An arginine on a loop, directly after a tyrosine and an aspartate, marked this site on a RadC-like JAB domain-containing protein. The binder was a 116-residue nanobody, numbered here sequentially along its chain.

Target sequence: MQNEHELEVVNVRLVREPSLYSETPLNTPQAITELMADELSKYDREVMCVLNMKTNGQCINMNIASMGAINHTLISPREIFKSAILANASHVILLHNHRRKGMLTY

Starting nanobody: QVQLVESGGGLVQPRGSLRLSCAASGFTVSKALTSWYRQAPGKEREMVSTIMGSIPFPNYSDSVKGRFTISRDNAKNTVYLHMNSLKPEDTAVYYCNASRKGLNPWGQGTQVTVSS

Predicted starting complex, target first:
């Protein structure tokens, strides 16, 4: 139980993970989405990726927003947009291993 | 022969730490999505943490974020779960699973018991 005389204080930040590597350049959203679609198609569990985008269309970074429970990935808008807000993305591209793609602008 | 073997479970006091290992054989662990699940008595098996194959990107359930860390050692073909700040609620049998097309093995589990 939480101490009634205390309020937890936190910081919010993105945590960097090892970078995605490709033999071919990852300088377009299409190159990134093609690589990730191939990777995600190899799994029988649902995975949702969020590409955080600059206004000029370049990719800032990528977040794996959800990886599946035993039966299905439970995906909420909150989980999708956490990294986009922290990255100051202008819009996102969504990748799902049912080949779902989408763009949402903030 | 495709196999996953969990180890490292045991009895630990609250706020203690354990490292679980999931040693894979018969396939390359870096080519599969590897997950830790747990099942407490009378409850459904739940996801704890997952790490992707070609991109070793980790993910965690809300109940363990900030306390558990998943990692992979490709040279040893092994995935680890580093558990810190353990609570009695973490008591469960922990299972390792690997997933890729045509392949979905489970380990037999390792017991973790957190007691005061």
């Amino acid at each position: 139980m939480q101490n009634e005389h205390e309020l937890e204080v936190v910081n919010v930040r993105l945590v960097r993970e090892p970078s995605l590597y490709s033999e071919t350049p990852l300088n377009t959203p299409q190159a990134i989405t093609e690589l990730m679609a191939d990777e995600l198609s190899k799994y029988d569990r649902e995975v949702m990726c969020v590409l955080n985008m600059k206004t000029n269309g370049q990719c800032i970074n990528m977040n794996i927003a959800s990886m599946g429970a035993i039966n299905h990935t439970l995906i909420s808008p909150r989980e999708i947009f956490k990294s986009a807000i922290l990255a100051n993305a202008s819009h996102v591209i969504l990748l799902h291993n049912h080949r779902r793609k989408g763009m949402l602008t903030y | 022969q495709v196999q996953l073997v969990e180890s490292g479970g045991g009895l630990v006091q609250p706020r203690g730490s354990l490292r679980l290992s999931c040693a894979a054989s018969g396939f390359t662990v870096s080519k599969a999505l590897t997950s830790w699940y747990r099942q407490a008595p009378g409850k459904e098996r739940e996801m704890v943490s997952t790490i992707m194959g070609s991109i070793p990107f980790p993910n965690y359930s809300d109940s363990v974020k900030g306390r558990f860390t998943i990692s992979r050692d490709n040279a040893k073909n092994t995935v680890y779960l580093h558990m810190n700040s353990l609570k009695p609620e973490d008591t469960a049998v922990y299972y390792c699973n690997a997933s890729r097309k045509g392949l979905n093995p489970w380990g037999q589990g390792t017991q973790v018991t957190v007691s005061s």

All structures and outcomes were computed rather than measured. Each round mutated the best design so far, called the template.

## Round 1: Positions 33, 57 and 100

Leu33Ile, Phe57Tyr and Arg100Gly altered all three binding loops of the starting nanobody, which had no reliable placement on the target. Engineered into the template, they loosened predicted binding. The placement stayed uncertain, so no contacts could explain the loss.

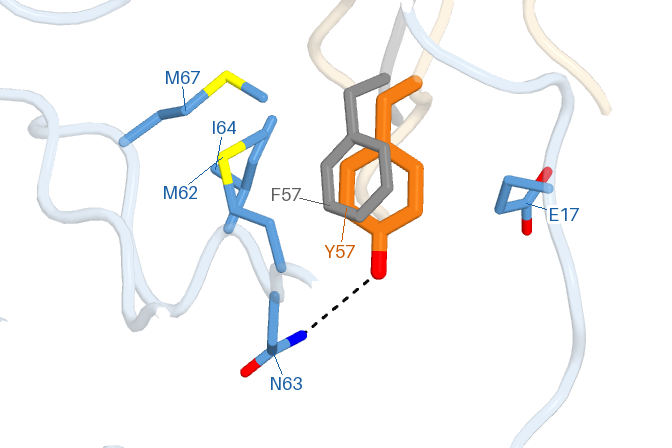
Phe57Tyr is shown near target Met62, Ile64 and Met67, with the old side chain gray, the new one orange and target residues blue. These views use one predicted model apiece and draw its polar contacts as dashes; a bond that most other predictions lack is treated as absent in the text.

## Round 2: Positions 53, 55 and 100

Gly53Val and Ile55Lys in CDR2 joined Arg100Glu in CDR3, all at positions with no established contacts. With these mutations, the complex was expected to form less readily. Again no dependable binding mode emerged, and the cause remained open.

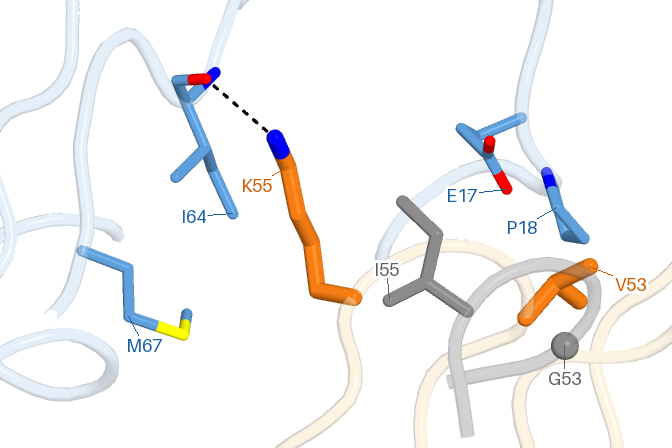
Ile55Lys and Gly53Val appear near target Glu17, Pro18, Ile64 and Met67, with the old binder laid onto the new pose.

## Round 3: Position 56

Pro56Phe replaced a CDR2 proline, whose contacts were unknown, with a large aromatic residue. The variant was predicted to lose affinity. It could not be placed reliably either, though the proline may have helped shape the loop.

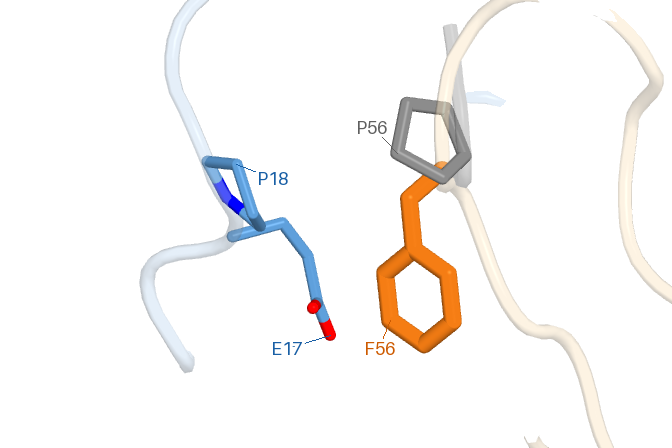
Pro56Phe is shown with target Glu17 and Pro18.

## Round 4: Position 55

Ile55Tyr exchanged a branched CDR2 side chain, still without known partners, for a phenol ring. It was strongly favorable for predicted binding, and the variant became the template.

The nanobody now had a defined position, with Tyr55 against target Leu20, Leu35 and Glu39. The ring probably covered the leucines better than isoleucine could, while its hydroxyl suited the polar edge of the patch.

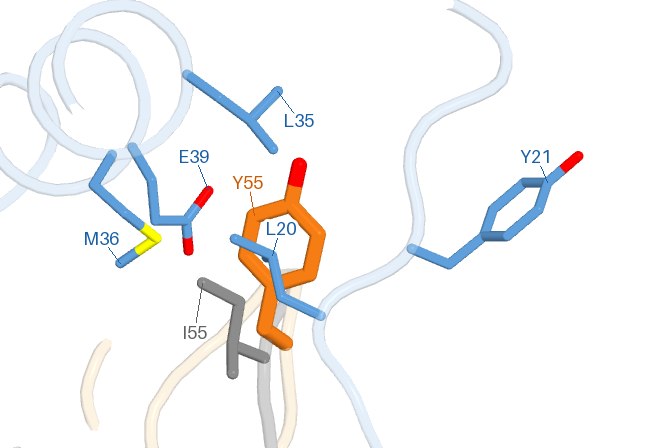
Ile55Tyr is shown among target Leu20, Tyr21, Leu35, Met36 and Glu39.

## Round 5: Positions 31, 57 and 104

Lys31Ile, Phe57Ile and Asn104Asp came together. Lys31 in CDR1 had grazed target Tyr43, Phe57 had rested on target Ser19, Leu20, Met62 and Ile64, and Asn104 in CDR3 had just reached target Arg45. The model indicated a stronger interface, and all three were carried forward.

Asp104 formed a salt bridge with target Arg45, a plausible source of the gain that was never tested alone. Ile31 still grazed target Tyr43, and Ile57 retained only target Ile64. Binder Pro58 gained contact with target Pro18, while the binder's own Arg45 left target Ile70.

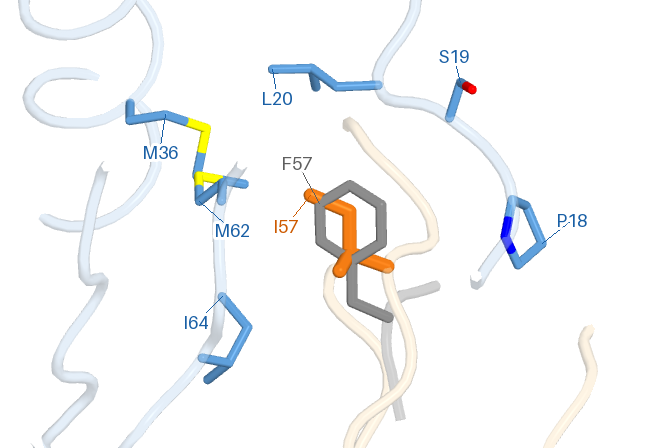
Phe57Ile is shown with target Ser19, Leu20, Met62 and Ile64.

## Round 6: Positions 59, 102 and 103

The next mutations were Asn59Phe, Gly102Ser and Leu103Met. Asn59 in CDR2 had lain against target Ile64 and Met67, hydrogen bonding to the former's backbone. In CDR3, Gly102 had brushed target Asp44 and Leu103 had no lasting partner. Introduced into the template, the mutations loosened modelled binding.

Phe59 touched target Ile64, Ser66 and Met67 but could not supply the hydrogen bond, and neither Ser102 nor Met103 held a contact. The binder also lost its Asp104 salt bridge and its contact with target Pro18. Added bulk apparently did not repay the lost polar bonds.

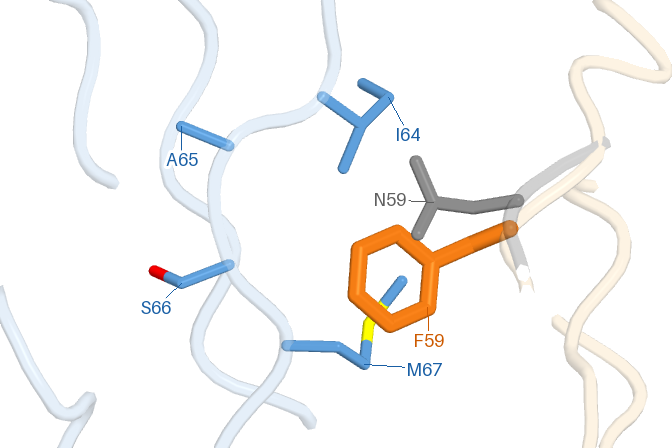
Asn59Phe is shown beside target Ile64, Ala65, Ser66 and Met67.

## Round 7: Positions 33, 54 and 55

Leu33Ile, Ser54Ala and Tyr55Asp changed a CDR1 leucine resting on target Tyr43, a serine hydrogen bonded to target Glu39, and the ring covering target Leu20, Leu35 and Glu39. The variant was predicted to lose much of its affinity.

No reliable placement survived. Asp55 would have brought negative charge to the leucines and the glutamate, a likely mismatch, although the other mutations may have contributed.

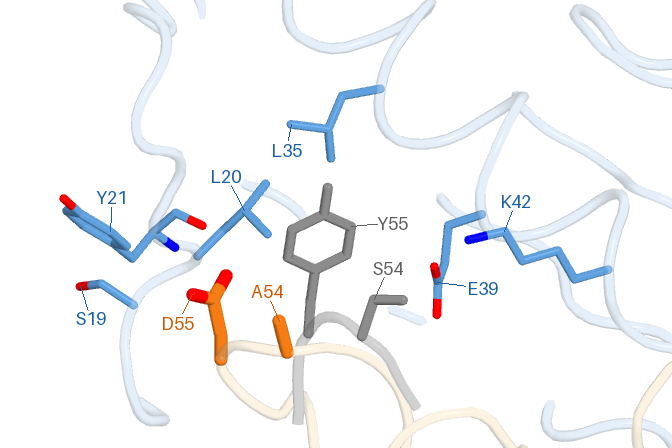
Tyr55Asp and Ser54Ala are laid onto the template's pose near target Leu20, Leu35 and Glu39.

## Round 8: Positions 50, 54 and 99

Thr50Ile and Ser54Gln in CDR2 accompanied Ser99Pro in CDR3. Thr50 had touched target Met67, Ser54 had bonded to target Glu39, and Ser99 had skimmed target Tyr43, Asp44 and Arg45. The combination was highly unfavorable for computed binding.

The binding mode became uncertain. Proline may have distorted CDR3, or the larger side chains may have crowded CDR2.

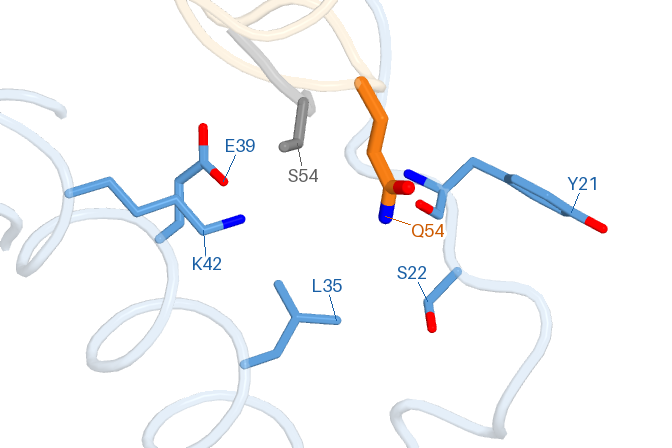
Ser54Gln is laid onto the template's pose near target Leu35, Glu39 and Lys42.

## Round 9: Positions 31, 58 and 102

Ile31Phe, Pro58Tyr and Gly102Leu enlarged a residue in each loop. Pro58 had sat against target Glu17 and Pro18, while Ile31 and Gly102 had lightly touched target Tyr43 and Asp44, respectively. Modelling showed a much weaker interface.

The nanobody no longer settled in a credible position, perhaps because at least one site lacked room for the added bulk.

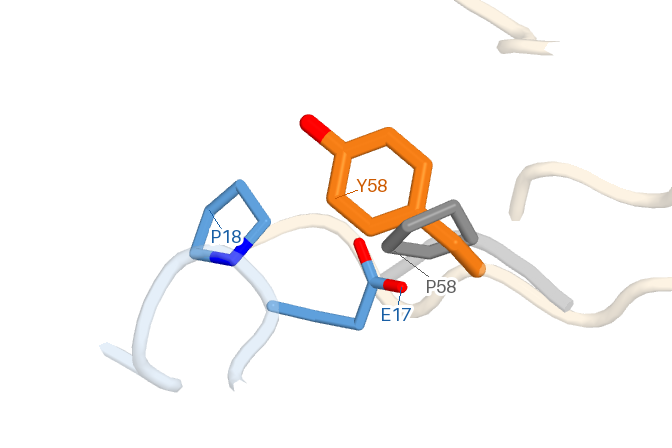
Pro58Tyr is laid onto the template's pose beside target Glu17 and Pro18.

## Round 10: Positions 50, 53 and 104

This round combined Thr50Phe, Gly53Asp and Asp104His. Thr50 had contacted target Met67, the Gly53 backbone had hydrogen bonded to target Tyr43, and Asp104 had paired with target Arg45. After these mutations, the complex was predicted to form far less readily.

New contacts nevertheless appeared. Phe50 met target Arg45, Val47 and Ile64, Asp53 formed a salt bridge with target Lys42, and His104 hydrogen bonded to target Asp44. Binder Ser54 and Ser99 gained hydrogen bonds too.

The costs probably outweighed these gains. Asp53 sat near the like charge of target Glu39, binder Met52 left target Leu40, and target Arg45 lost both the salt bridge and a hydrogen bond from binder Asn97.

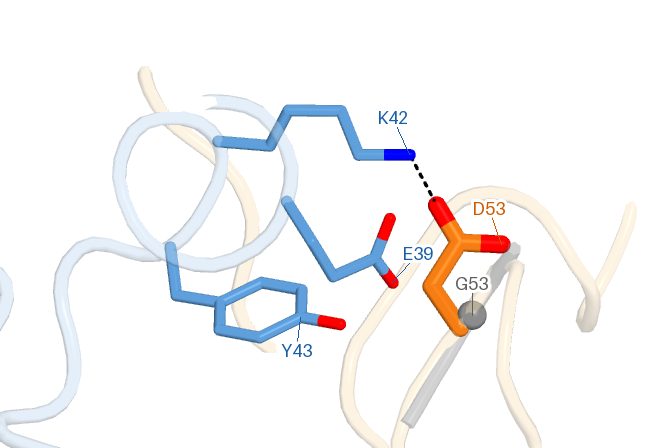
Gly53Asp is shown with target Glu39, Lys42 and Tyr43.

## Round 11: Positions 33, 55 and 101

Leu33Ile and Tyr55Ile came with Lys101Pro in CDR3. Leu33 had leaned on target Tyr43, Tyr55 had covered the target's leucine patch, and Lys101 had hydrogen bonded to the backbones of target Ser41 and Lys42. Built into the template, the mutations sharply loosened predicted binding.

No trustworthy contacts remained. Undoing round 4 probably mattered, and proline, which lacks an amide hydrogen, may also have disrupted the backbone pairing.

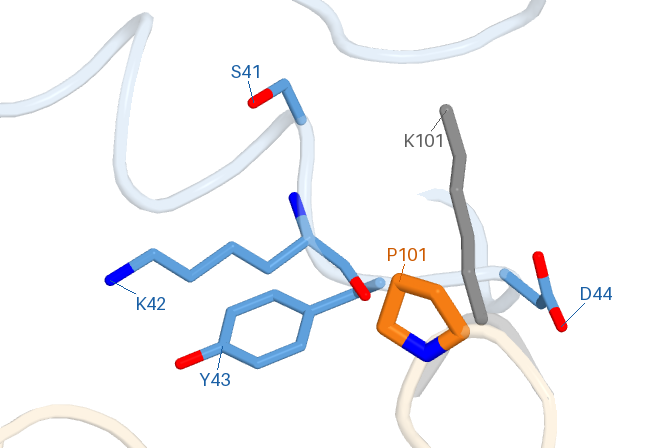
Lys101Pro is laid onto the template's pose near target Ser41, Lys42, Tyr43 and Asp44.

## Round 12: Positions 33, 52 and 100

Leu33Met, Met52Val and Arg100Glu all changed neighbours of target Tyr43. Met52 in CDR2 had also reached target Met36, Glu39 and Leu40, while Arg100 had brushed target Lys42 and Asp44. The variant suffered a large loss of computed affinity.

Its placement was unresolved. Valine may have been too short to reach the target helix, and Glu100 may have been repelled by target Asp44.

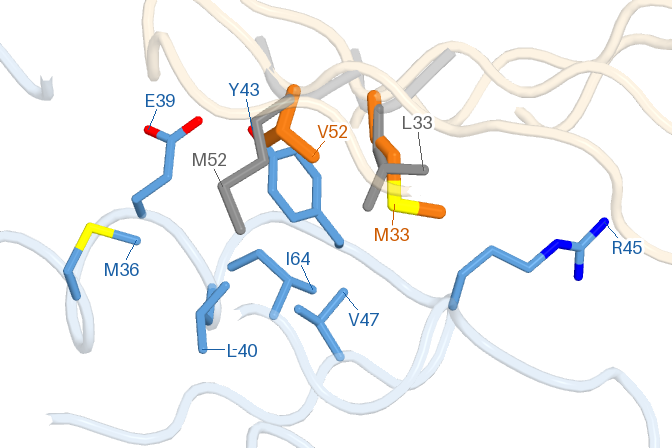
Met52Val and Leu33Met are laid onto the template's pose near target Met36, Glu39, Leu40 and Tyr43.

## Round 13: Position 99

Ser99Tyr enlarged a CDR3 residue that had only glancing contact with target Tyr43, Asp44 and Arg45. It was strongly unfavorable for predicted binding.

This mutation alone left the complex without a dependable arrangement. The serine probably occupied a space too tight for a ring, so light contact need not have meant spare room.

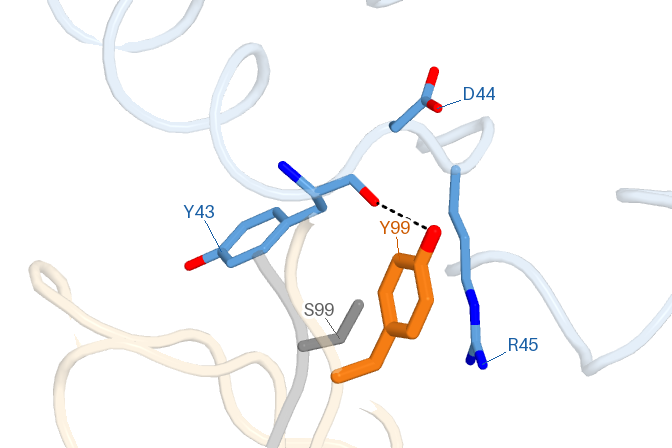
Ser99Tyr is shown with target Tyr43, Asp44 and Arg45.

## Round 14: Positions 33, 53 and 54

Leu33Tyr, Gly53Ile and Ser54Thr added bulk where Leu33 and the Gly53 backbone had met target Tyr43, and where Ser54 had bonded to target Glu39. The model pointed to a greatly weakened interface.

The variant could not be positioned with confidence. Crowding around target Tyr43 or strain from adjacent branched residues in CDR2 could have been responsible.

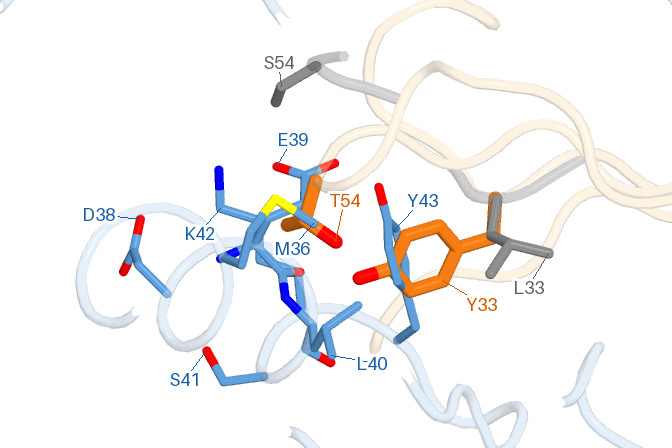
Leu33Tyr and Ser54Thr are laid onto the template's pose near target Glu39, Lys42 and Tyr43.

## Round 15: Positions 56, 58 and 103

Pro56Ala and Pro58Ile removed both CDR2 prolines, alongside Leu103Met in CDR3. Only Pro58 had made steady contact, with target Glu17 and Pro18. With these mutations, the complex was expected to form more readily, and the variant became the template.

Ile58 kept target Pro18, while Ala56 and Met103 had no stable partners. The unchanged Ile57 now also reached target Leu20, Met36 and Met62, although Met52 left target Met36 and Ser54 lost its bonds to target Glu39. Removing the prolines may have let the loop settle onto the hydrophobic surface, but no mutation could be credited alone.

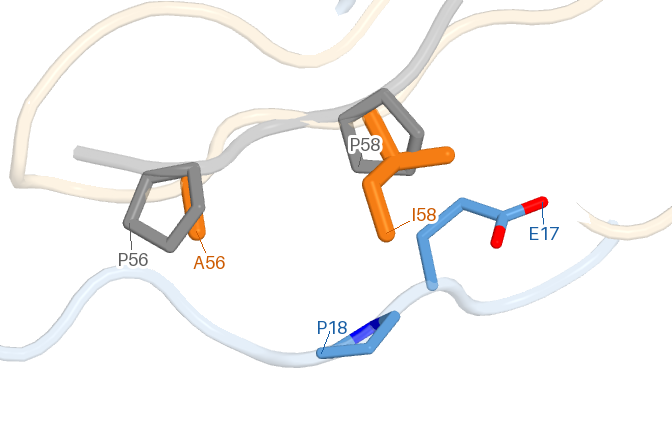
Pro58Ile and Pro56Ala are shown with target Glu17 and Pro18.

## Round 16: Position 102

Gly102Ser added a side chain to a CDR3 glycine whose backbone now hydrogen bonded to target Asp44. Placed in the template, it greatly loosened predicted binding and was not kept.

Ser102 held no lasting contact, as in round 6. Glycine probably allowed a backbone shape that other residues adopt poorly, which would also fit the result with leucine in round 9.

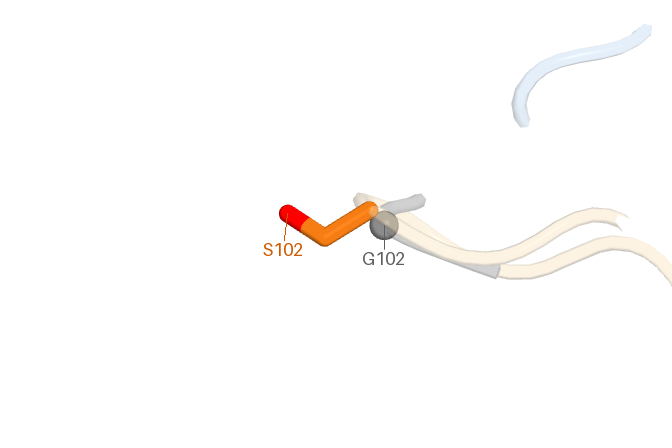
Gly102Ser is shown with no target residue close enough to be drawn.

## The resulting design and the target's preferences

The best design came from round 15 and carried Lys31Ile, Ile55Tyr, Pro56Ala, Phe57Ile, Pro58Ile, Leu103Met and Asn104Asp. Its predicted binding was far better than the starting nanobody's, with moderate confidence in the interface.

Final nanobody: QVQLVESGGGLVQPRGSLRLSCAASGFTVSIALTSWYRQAPGKEREMVSTIMGSYAIINYSDSVKGRFTISRDNAKNTVYLHMNSLKPEDTAVYYCNASRKGMDPWGQGTQVTVSS

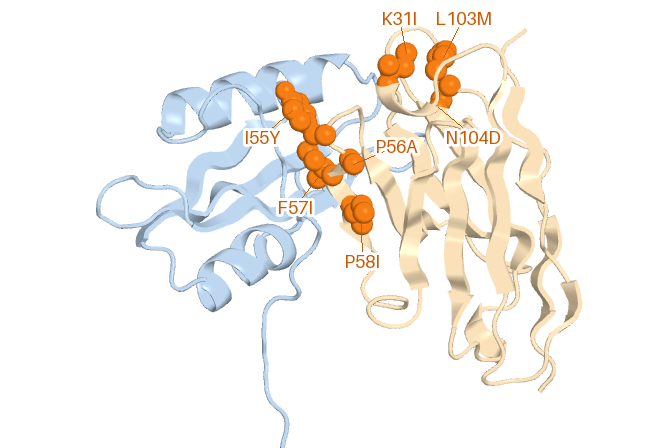
The whole final complex is shown with the target pale blue, the binder pale orange and the side chains that differ from the start as orange spheres.

The predictions favored a CDR2 that covered the target's hydrophobic surface. The clearest evidence supported aromatic Tyr55, on target Leu20, Tyr21, Leu35 and Glu39. Beside it, aliphatic Ile57 met target Leu20, Met36, Met62 and Ile64, and the long Met52 joined Leu33 of CDR1 against target Tyr43.

They also favored polar partners for target Arg45, supplied by acidic Asp104 and hydrogen bonds from binder Tyr37 and Asn97. CDR3 did best with a small Ser99, with Lys101 paired to the backbone of target Lys42, and with Gly102 bonded to target Asp44.

The predictions argued most directly against a ring at binder position 99 and against replacing Gly102. Less certainly, since these mutations came in groups, they disfavored replacing Leu33 or Gly53, shortening Met52, putting proline at 99 or 101, and placing negative charge near target Glu39.